Scientist: The target is a bacterial DUF1579 domain-containing protein: MEGSFRRLPDRLVGSTTWVGYDGISNHKKLLDSNADFEEFEVDNPEKHLHIKAQTLRLYNPDSHQWSIYPLDLDKGVLSLPPVVGQFTGNRGEFYDQEQYKGRSILVRYVWLNISPKSARMEQSFSPDGGKTWETNWICELTR

The starting nanobody is: QVQLQESGGGLVQPGGSLRLSCAASGTTLNRYGTGWYRQAPGKERELVASIETLGVREYAESVEGRFTISRDNVKNTLYLQMNSLKPEDTAMYYCRDENTDSWGQGTQVTVSS

Structure prediction before any mutation:
């Protein structure tokens, strides 16, 4: 799938300055059902950026949740802990908690508009326990 | 106090390799928002490599395929493996952590015969 990617370099400050790039995302279902591998790669000569990401995604049939494990290619390990979430219909919601510029924040990853020909992913930060959210990374994939 | 300490720079011949380290203290490096920048004399500081959301790794086009960013969570240390070094890689290299809005003091890399 071809992709359009953009992100805010400055987050949680009301910035509207986005940095964008284009690339390719490849998904491969591993074995028959409960594992998925994503690889995406972006080359943006105009921005002088090359971006690579690889994730292993595993479904837990007991909890009905997915775990997303970023790969650490340098060390041959999975990044832990995984990001965990679930899909309801064509919407996936995944949550994490991190530190950003000295603040404890919630991170939300939302997959939207999933079809054979398209998908959208949004990353958002909340500095206030989920009361407000700033979307600061957007990936739009098309076939 | 948050401190980032780079090491591993030095003088190396073209085609050589170096591994830079950035040890963090006073904070735990995040899974994302950490990276390496460089500044050559008379030039602006530029991104070299970063680890972003969901393990996304960003590389400057000029270093793609030659440099690899990685992180050791146990040692709380960010690395930059630099292979096939060229004279244009000569710069002061800085570690950046967006979590704490912090920069290291830098480590010099010089590539010359």
């Amino acid at each position: 799938m071809e992709g359009s990617f953009r992100r805010l370099p400055d987050r949680l400050v009301g910035s509207t300055t986005w940095v964008g790039y284009d690339g390719i995302s490849n998904h491969k279902k591993l074995l028959d059902s409960n594992a998925d591998f994503e690889e995406f790669e972006v080359d943006n000569p105009e921005k002088h950026l090359h971006i690579k990401a690889q994730t292993l995604r595993l479904y837990n049939p007991d909890s009905h949740q997915w775990s997303i494990y970023p790969l650490d290619l340098d060390k041959g390990v999975l990044s832990l802990p995984p990001v965990v979430g679930q899909f309801t219909g064509n919407r996936g919601e995944f949550y994490d908690q991190e530190q950003y510029k000295g603040r404890s924040i919630l991170v939300r990853y939302v997959w939207l508009n999933i079809s054979p020909k398209s998908a959208r992913m949004e990353q958002s930060f909340s500095p206030d326990g989920g009361k407000t959210w700033e979307t600061n990374w957007i990936c739009e994939l098309t076939r | 106090q948050v401190q980032l300490q780079e090491s591993g720079g030095g003088l190396v011949q073209p085609g050589g390799s170096l591994r830079l380290s950035c040890a963090a203290s006073g904070t735990t490096l995040n899974r994302y928002g950490t990276g390496w920048y460089r500044q050559a004399p008379g030039k602006e500081r530029e991104l070299v490599a970063s680890i972003e959301t969901l393990g996304v790794r960003e590389y400057a086009e000029s270093v793609e395929g030659r440099f690899t960013i990685s992180r050791d969570n146990v040692k709380n240390t960010l690395y930059l493996q630099m292979n096939s070094l060229k004279p244009e890689d000569t710069a002061m290299y800085y570690c950046r952590d967006e979590n704490t809005d912090s920069w290291g003091q830098g480590t010099q890399v010089t590539v010359s015969s």

Colleague: Every structure and binding effect we discuss is computed, not measured.

Scientist: Numbering each chain sequentially, the first mutation is binder glutamate 52 to leucine, in CDR2. Should it be avoided?

Colleague: The glutamate's contacts are unknown, since the starting nanobody cannot be placed reliably. But no, predicted binding improves. Leu52 rests against target Arg7, Ile51 and Trp137, a patch that probably prefers a hydrocarbon to a charge. This becomes the parent sequence.

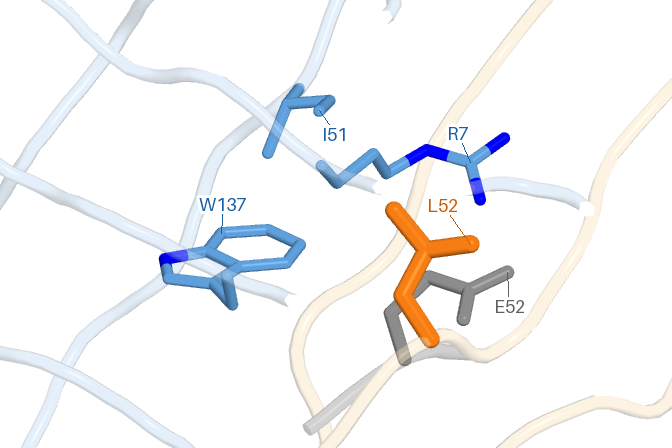
Glutamate 52 to leucine, with the old side chain gray, the new one orange, and target Arg7, Ile51 and Trp137 blue. Throughout, dashed lines are the polar contacts of just the one model drawn; the discussion ignores those that don't recur across predictions.

Scientist: In CDR1, take arginine 31 to histidine and tyrosine 32 to isoleucine. Arg31 forms salt bridges with target Asp96 and Glu98. Tyr32 hydrogen-bonds to target Arg11, Asp96 and Tyr109 and touches Glu98, Val107 and Phe125. What's the predicted effect?

Colleague: Positive, and both are kept. His31 hydrogen-bonds to target Glu98, while Ile32 meets Glu98, Tyr100 and Phe125. A compact nonpolar group may suit those rings, though neither mutation is tested alone.

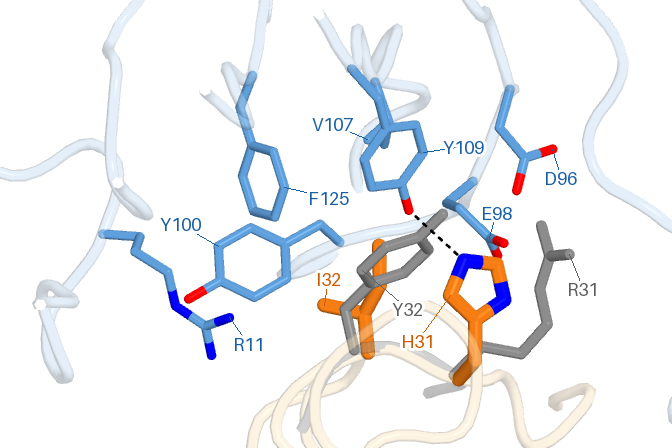
Tyrosine 32 to isoleucine and arginine 31 to histidine, near target Asp96, Glu98, Tyr100 and Phe125.

Scientist: Next are histidine 31 to arginine, valine 56 to methionine and asparagine 99 to aspartate. His31 bonds to target Glu98, Val56 touches target Phe40, Ala53 and Trp137, and Asn99 in CDR3 contacts target Gln99 through Gly102. Would binding be unaffected?

Colleague: No, it is predicted to rise, and all three stay. Arg31 regains both salt bridges, Met56 adds target Ile51, and Asp99 lies against target Tyr100 and Lys101. Better charge pairing and methionine's reach may outweigh the contacts that binder Leu52 and Thr53 lose with target Trp137.

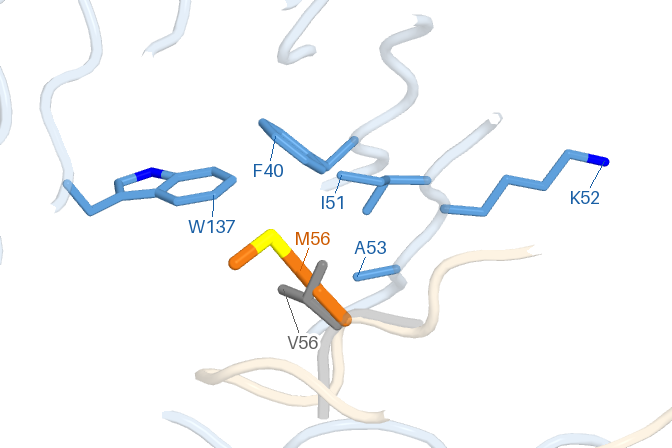
Valine 56 to methionine, beside target Phe40, Ile51, Ala53 and Trp137.

Scientist: Now arginine 57 to lysine with aspartate 99 to asparagine. Arg57 pairs backbones with target Lys52 and forms a salt bridge with Asp72; Asp99 touches target Tyr100 and Lys101. Tighter or looser than the parent sequence?

Colleague: Neither; predicted affinity is similar, so the parent stands. Lys57 keeps the backbone bond and switches to target Asp74, while Asn99 bonds to the target backbone at Lys101 and Gly102. These look like even trades.

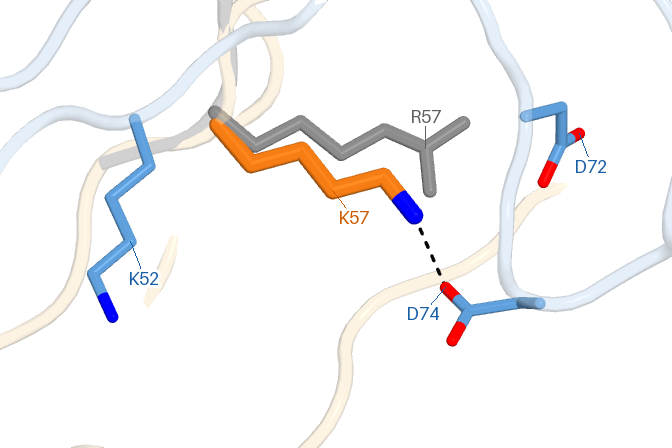
Arginine 57 to lysine, with target Lys52, Asp72 and Asp74.

Scientist: Consider leucine 52 to lysine, leucine 54 to proline and tyrosine 59 to alanine. Leu52 touches target Ile51, Leu54 sits on target Val83 and Tyr109, and Tyr59 pairs backbones with target His50. Should this combination be avoided?

Colleague: Yes, predicted binding drops sharply. Lys52 brings its positive charge near target Arg7, Pro54 lies against target Asp72 instead, and binder Thr53 loses target Gln123. Ala59 keeps the backbone bond. Repulsion and lost nonpolar packing could both contribute.

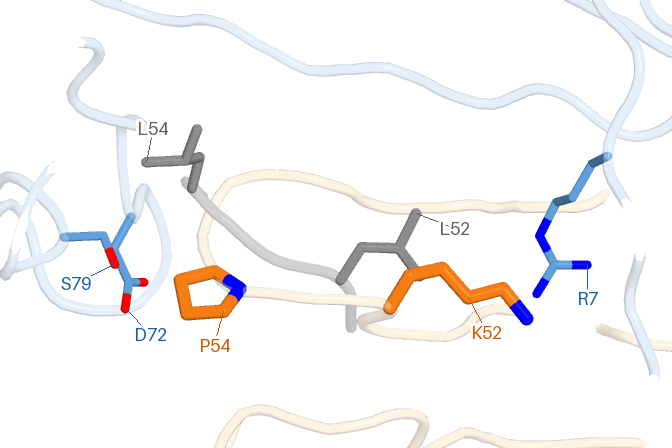
Leucine 54 to proline and leucine 52 to lysine near target Arg7, Asp72 and Ser79, with the old binder overlaid on the new pose.

Scientist: What about arginine 57 to lysine alone, where arginine holds target Lys52 and Asp72? The predicted effect?

Colleague: Neutral, so it isn't adopted. Again the backbone bond survives and the salt bridge moves to target Asp74. Either positive side chain seems to serve this acidic patch.

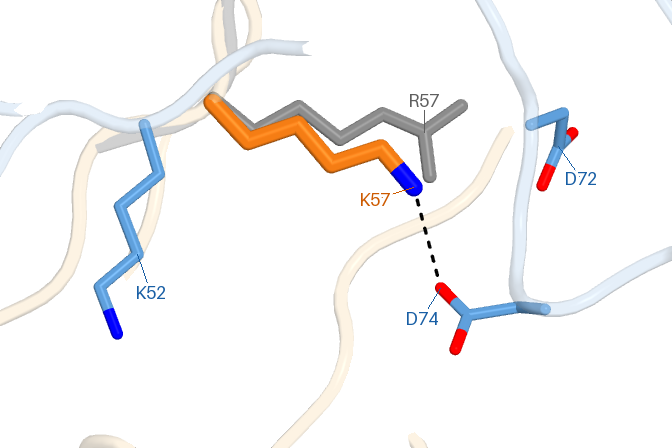
Arginine 57 to lysine on its own, beside target Lys52, Asp72 and Asp74.

Scientist: Binder Met56 touches target Phe40, Ile51, Ala53 and Trp137. Is it true that methionine 56 to isoleucine would leave binding unaffected?

Colleague: No, modelled binding drops, so methionine stays. Ile56 loses target Ile51, and binder Arg57 loses its backbone bond to target Lys52. Valine also missed Ile51, suggesting that short, branched side chains cannot span this patch.

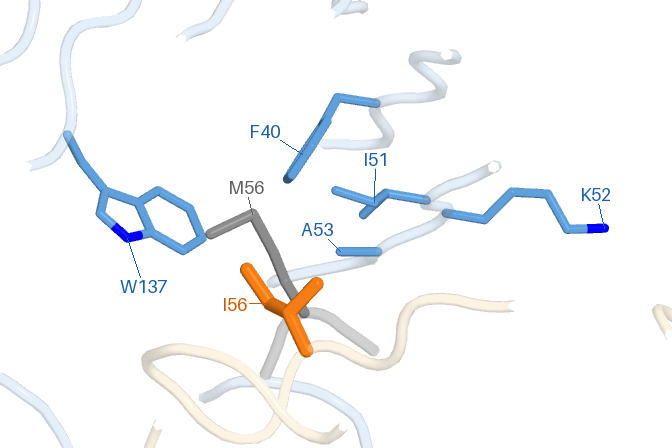
Methionine 56 to isoleucine, among target Phe40, Ile51, Lys52, Ala53 and Trp137.

Scientist: Then leucine 54 to aspartate, replacing the side chain on target Val83 and Tyr109. Is that variant tighter or looser?

Colleague: Much looser in the prediction, and it is discarded. Asp54 finds no lasting partner, and binder Thr53 loses target Gln123. A short, charged group probably pays to shed water here without replacing leucine's packing.

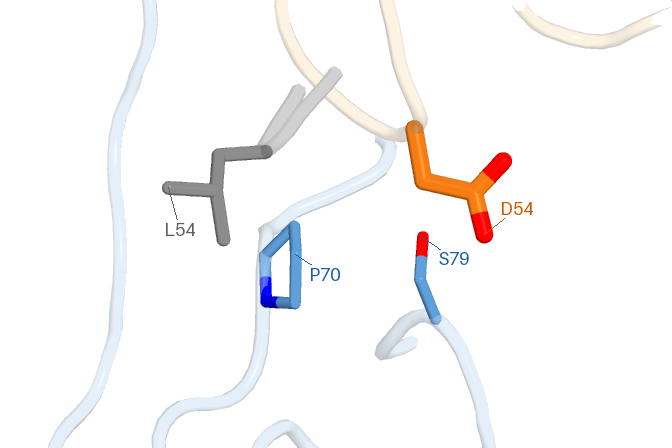
Leucine 54 to aspartate near target Pro70 and Ser79, with the old binder overlaid on the new pose.

Scientist: Another variant combines asparagine 30 to phenylalanine, leucine 52 to proline, arginine 57 to glycine and aspartate 99 to asparagine. Asn30 and Asp99 contact target Tyr100 and Lys101, Leu52 touches target Ile51, and Arg57 holds target Lys52 and Asp72. Should it be avoided?

Colleague: Yes, predicted binding falls steeply. No reliable complex emerges, so contacts cannot explain why. Proline and glycine might unsettle CDR2, but that is conjecture.

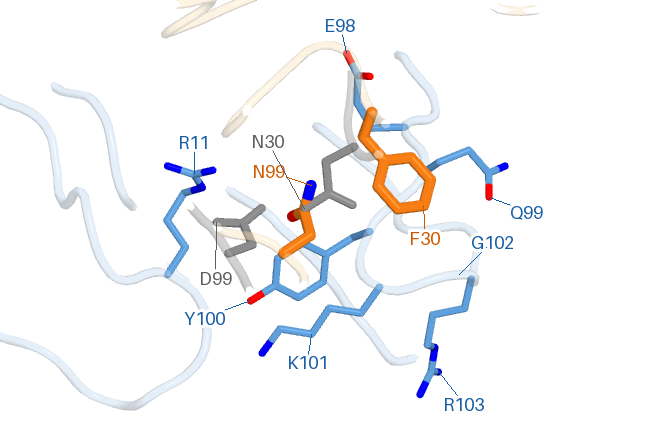
Aspartate 99 to asparagine and asparagine 30 to phenylalanine, overlaid on the earlier pose near target Tyr100, Lys101 and Gly102.

Scientist: Take isoleucine 32 to valine with glycine 55 to leucine. Ile32 touches target Glu98 and Phe125, while Gly55 only grazes target Lys52, Ala53 and Pro70. The predicted effect?

Colleague: Neutral, and neither is kept. Val32 has the same partners, and Leu55 reaches target Pro70, Asp72 and Ser79. Binder Leu54 exchanges target Val83 for Pro70. Extra hydrocarbon on a partly polar surface may gain little.

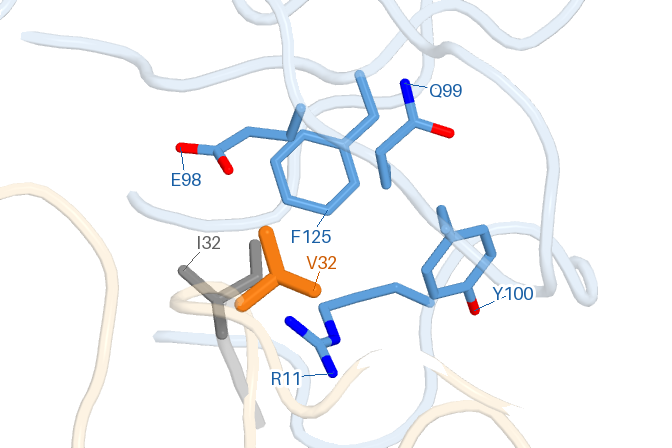
Isoleucine 32 to valine, near target Glu98, Tyr100 and Phe125.

Scientist: Now asparagine 30 to serine, threonine 53 to glutamate, glycine 55 to asparagine and arginine 57 to lysine. Asn30 contacts target Tyr100 and Lys101, Thr53 meets target Tyr109 and Gln123, Gly55 makes little contact, and Arg57 holds target Lys52 and Asp72. Would binding be unaffected?

Colleague: No, computed binding rises, making this the parent sequence. Glu53 forms salt bridges with target Arg7 and Arg11 while bonding to Gln123. Asn55 hydrogen-bonds to target Asp72 and the Leu71 backbone, Lys57 reaches both target Asp72 and Asp74, and Ser30 has no stable partner. The new charge pairs are a plausible cause, though the credit can't be divided.

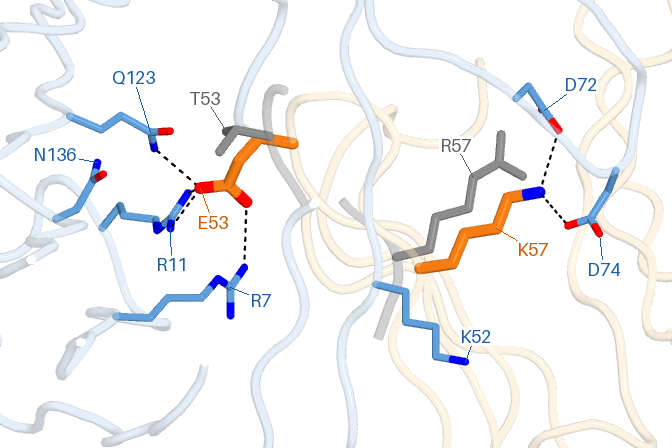
Arginine 57 to lysine and threonine 53 to glutamate, with target Arg7, Arg11, Asp72, Asp74 and Gln123.

Scientist: Binder Arg31 now lies against target Glu98 and pairs with its charge. Is arginine 31 to lysine tighter or looser?

Colleague: Neither; expected affinity is about the same, and arginine stays. Lys31 preserves the salt bridge, which may matter more than the packing it gives up.

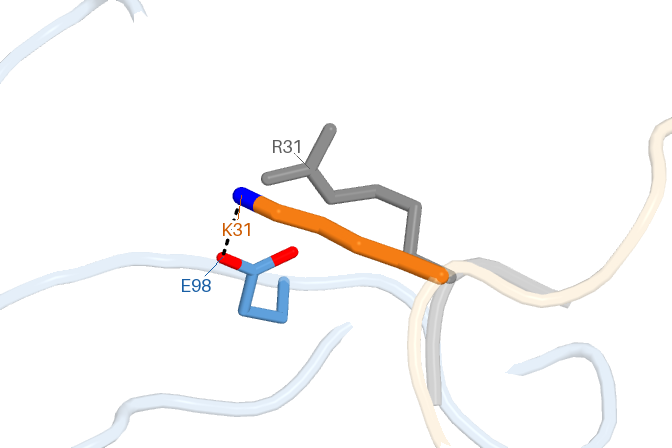
Arginine 31 to lysine, beside target Glu98.

Scientist: Next come threonine 34 to valine, glutamate 58 to threonine and tyrosine 59 to leucine. Thr34 has no consistent target contact, Glu58 bonds to target Tyr21 and touches Leu49 and Ile51, and Tyr59 pairs backbones with target His50. Should these be avoided?

Colleague: No, they boost predicted binding and are carried forward. Val34 still lacks a partner, Thr58 keeps the packing without the Tyr21 bond, and Leu59 keeps the backbone bond. Elsewhere, binder Ile32 gains target Tyr100, while binder Leu52 loses target Ile51. Removing a charge beside nonpolar residues may help, but the contacts offer no clear explanation.

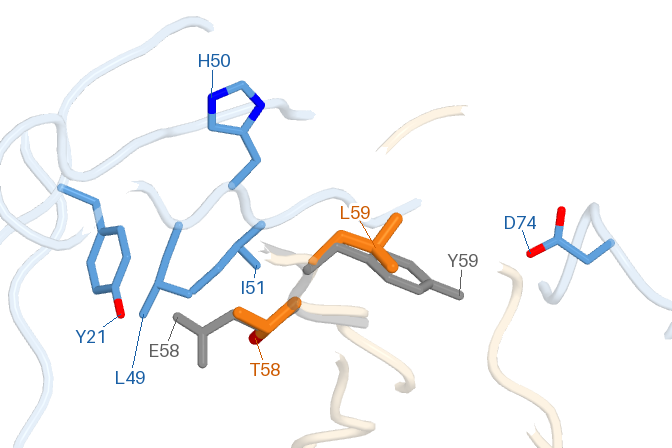
Glutamate 58 to threonine and tyrosine 59 to leucine, with target Tyr21, Leu49, His50 and Ile51.

Scientist: Consider arginine 31 to lysine with leucine 54 to threonine. Arg31 pairs with target Glu98, and Leu54 rests on target Pro70 and Tyr109. The predicted effect?

Colleague: Negative, strongly so, and the parent stands. This variant cannot be placed reliably. Since Lys31 alone was neutral in the previous parent, suspicion falls on the smaller, more polar Thr54.

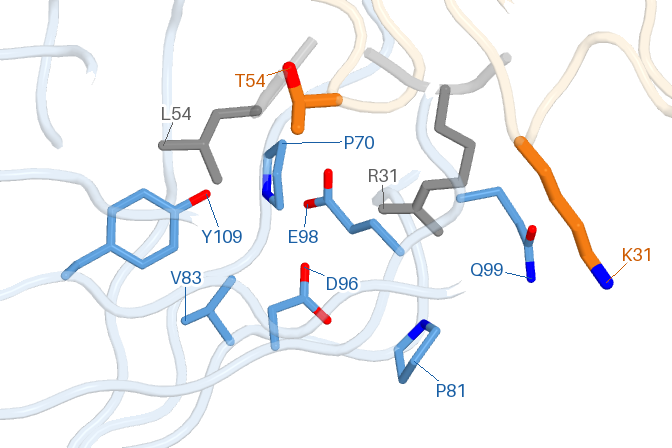
Arginine 31 to lysine and leucine 54 to threonine, with target Pro70, Val83, Glu98 and Tyr109.

Scientist: What of isoleucine 32 to phenylalanine, glutamate 53 to threonine and leucine 59 to tyrosine? Ile32 touches target Glu98, Tyr100 and Phe125, Glu53 holds target Arg7, Arg11 and Gln123, and Leu59 pairs backbones with target His50. Would binding be unaffected?

Colleague: No, predicted binding drops a long way, so none is kept. Phe32 loses target Tyr100 and gains Val107 and Gln123. Thr53 contacts target Tyr109, Gln123 and Trp137, and Tyr59 keeps the backbone bond. The binder's own Glu98 takes over the two target arginines. That may be a poor substitute for Glu53, or the bulky Phe32 may shift the fit.

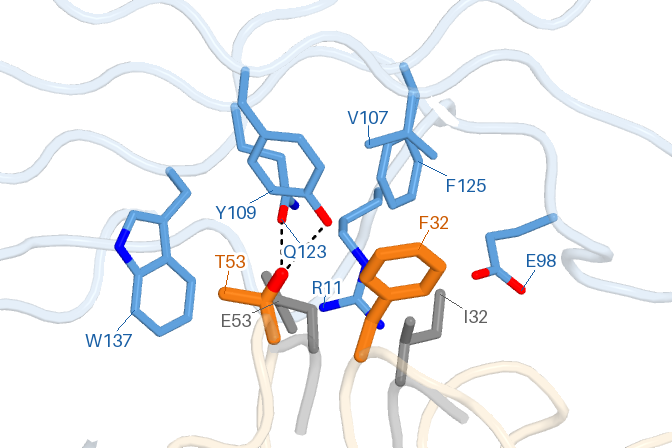
Isoleucine 32 to phenylalanine and glutamate 53 to threonine, near target Arg11, Val107, Tyr109, Gln123 and Phe125.

Scientist: Which design is best overall?

Colleague: The parent sequence that gained Val34, Thr58 and Leu59, predicted to bind far better than the start: QVQLQESGGGLVQPGGSLRLSCAASGTTLSRIGVGWYRQAPGKERELVASILELNMKTLAESVEGRFTISRDNVKNTLYLQMNSLKPEDTAMYYCRDEDTDSWGQGTQVTVSS

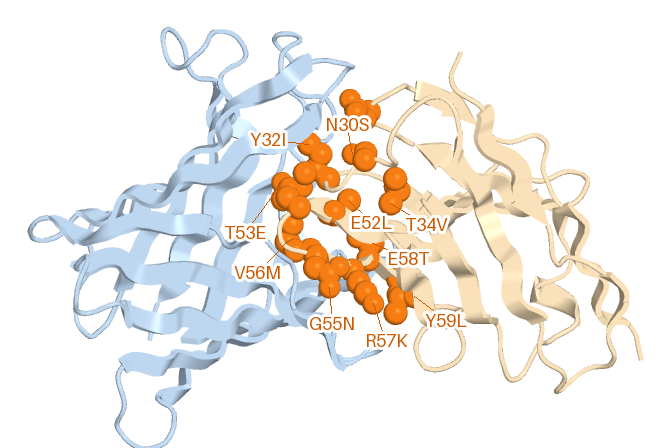
The whole final complex, with the target pale blue, the binder pale orange and side chains that differ from the start as orange spheres.

Scientist: So what does this target want from a binder?

Colleague: The predictions favor an interface built around CDR2. The clearest preferences are leucine at binder position 54, on target Pro70 and Tyr109, and a long, flexible methionine at 56, spanning target Phe40, Ile51, Ala53 and Trp137. Leucine also beats glutamate at binder position 52.

Around that core, they favor matched charges: glutamate at 53 for target Arg7 and Arg11, and arginine or lysine both at 57, for target Asp72 and Asp74, and at 31, for target Glu98. Binder residues 57 and 59 pair backbones with target Lys52 and His50, while a compact nonpolar residue at 32 suits target Phe125. Support for binder positions 32 and 53 comes only from combined mutations.

They argue against aspartate at binder position 54 and isoleucine at 56. Less certainly, because these came with other mutations, they disfavor proline or threonine at 54, lysine or proline at 52, glycine at 57 and phenylalanine at 32.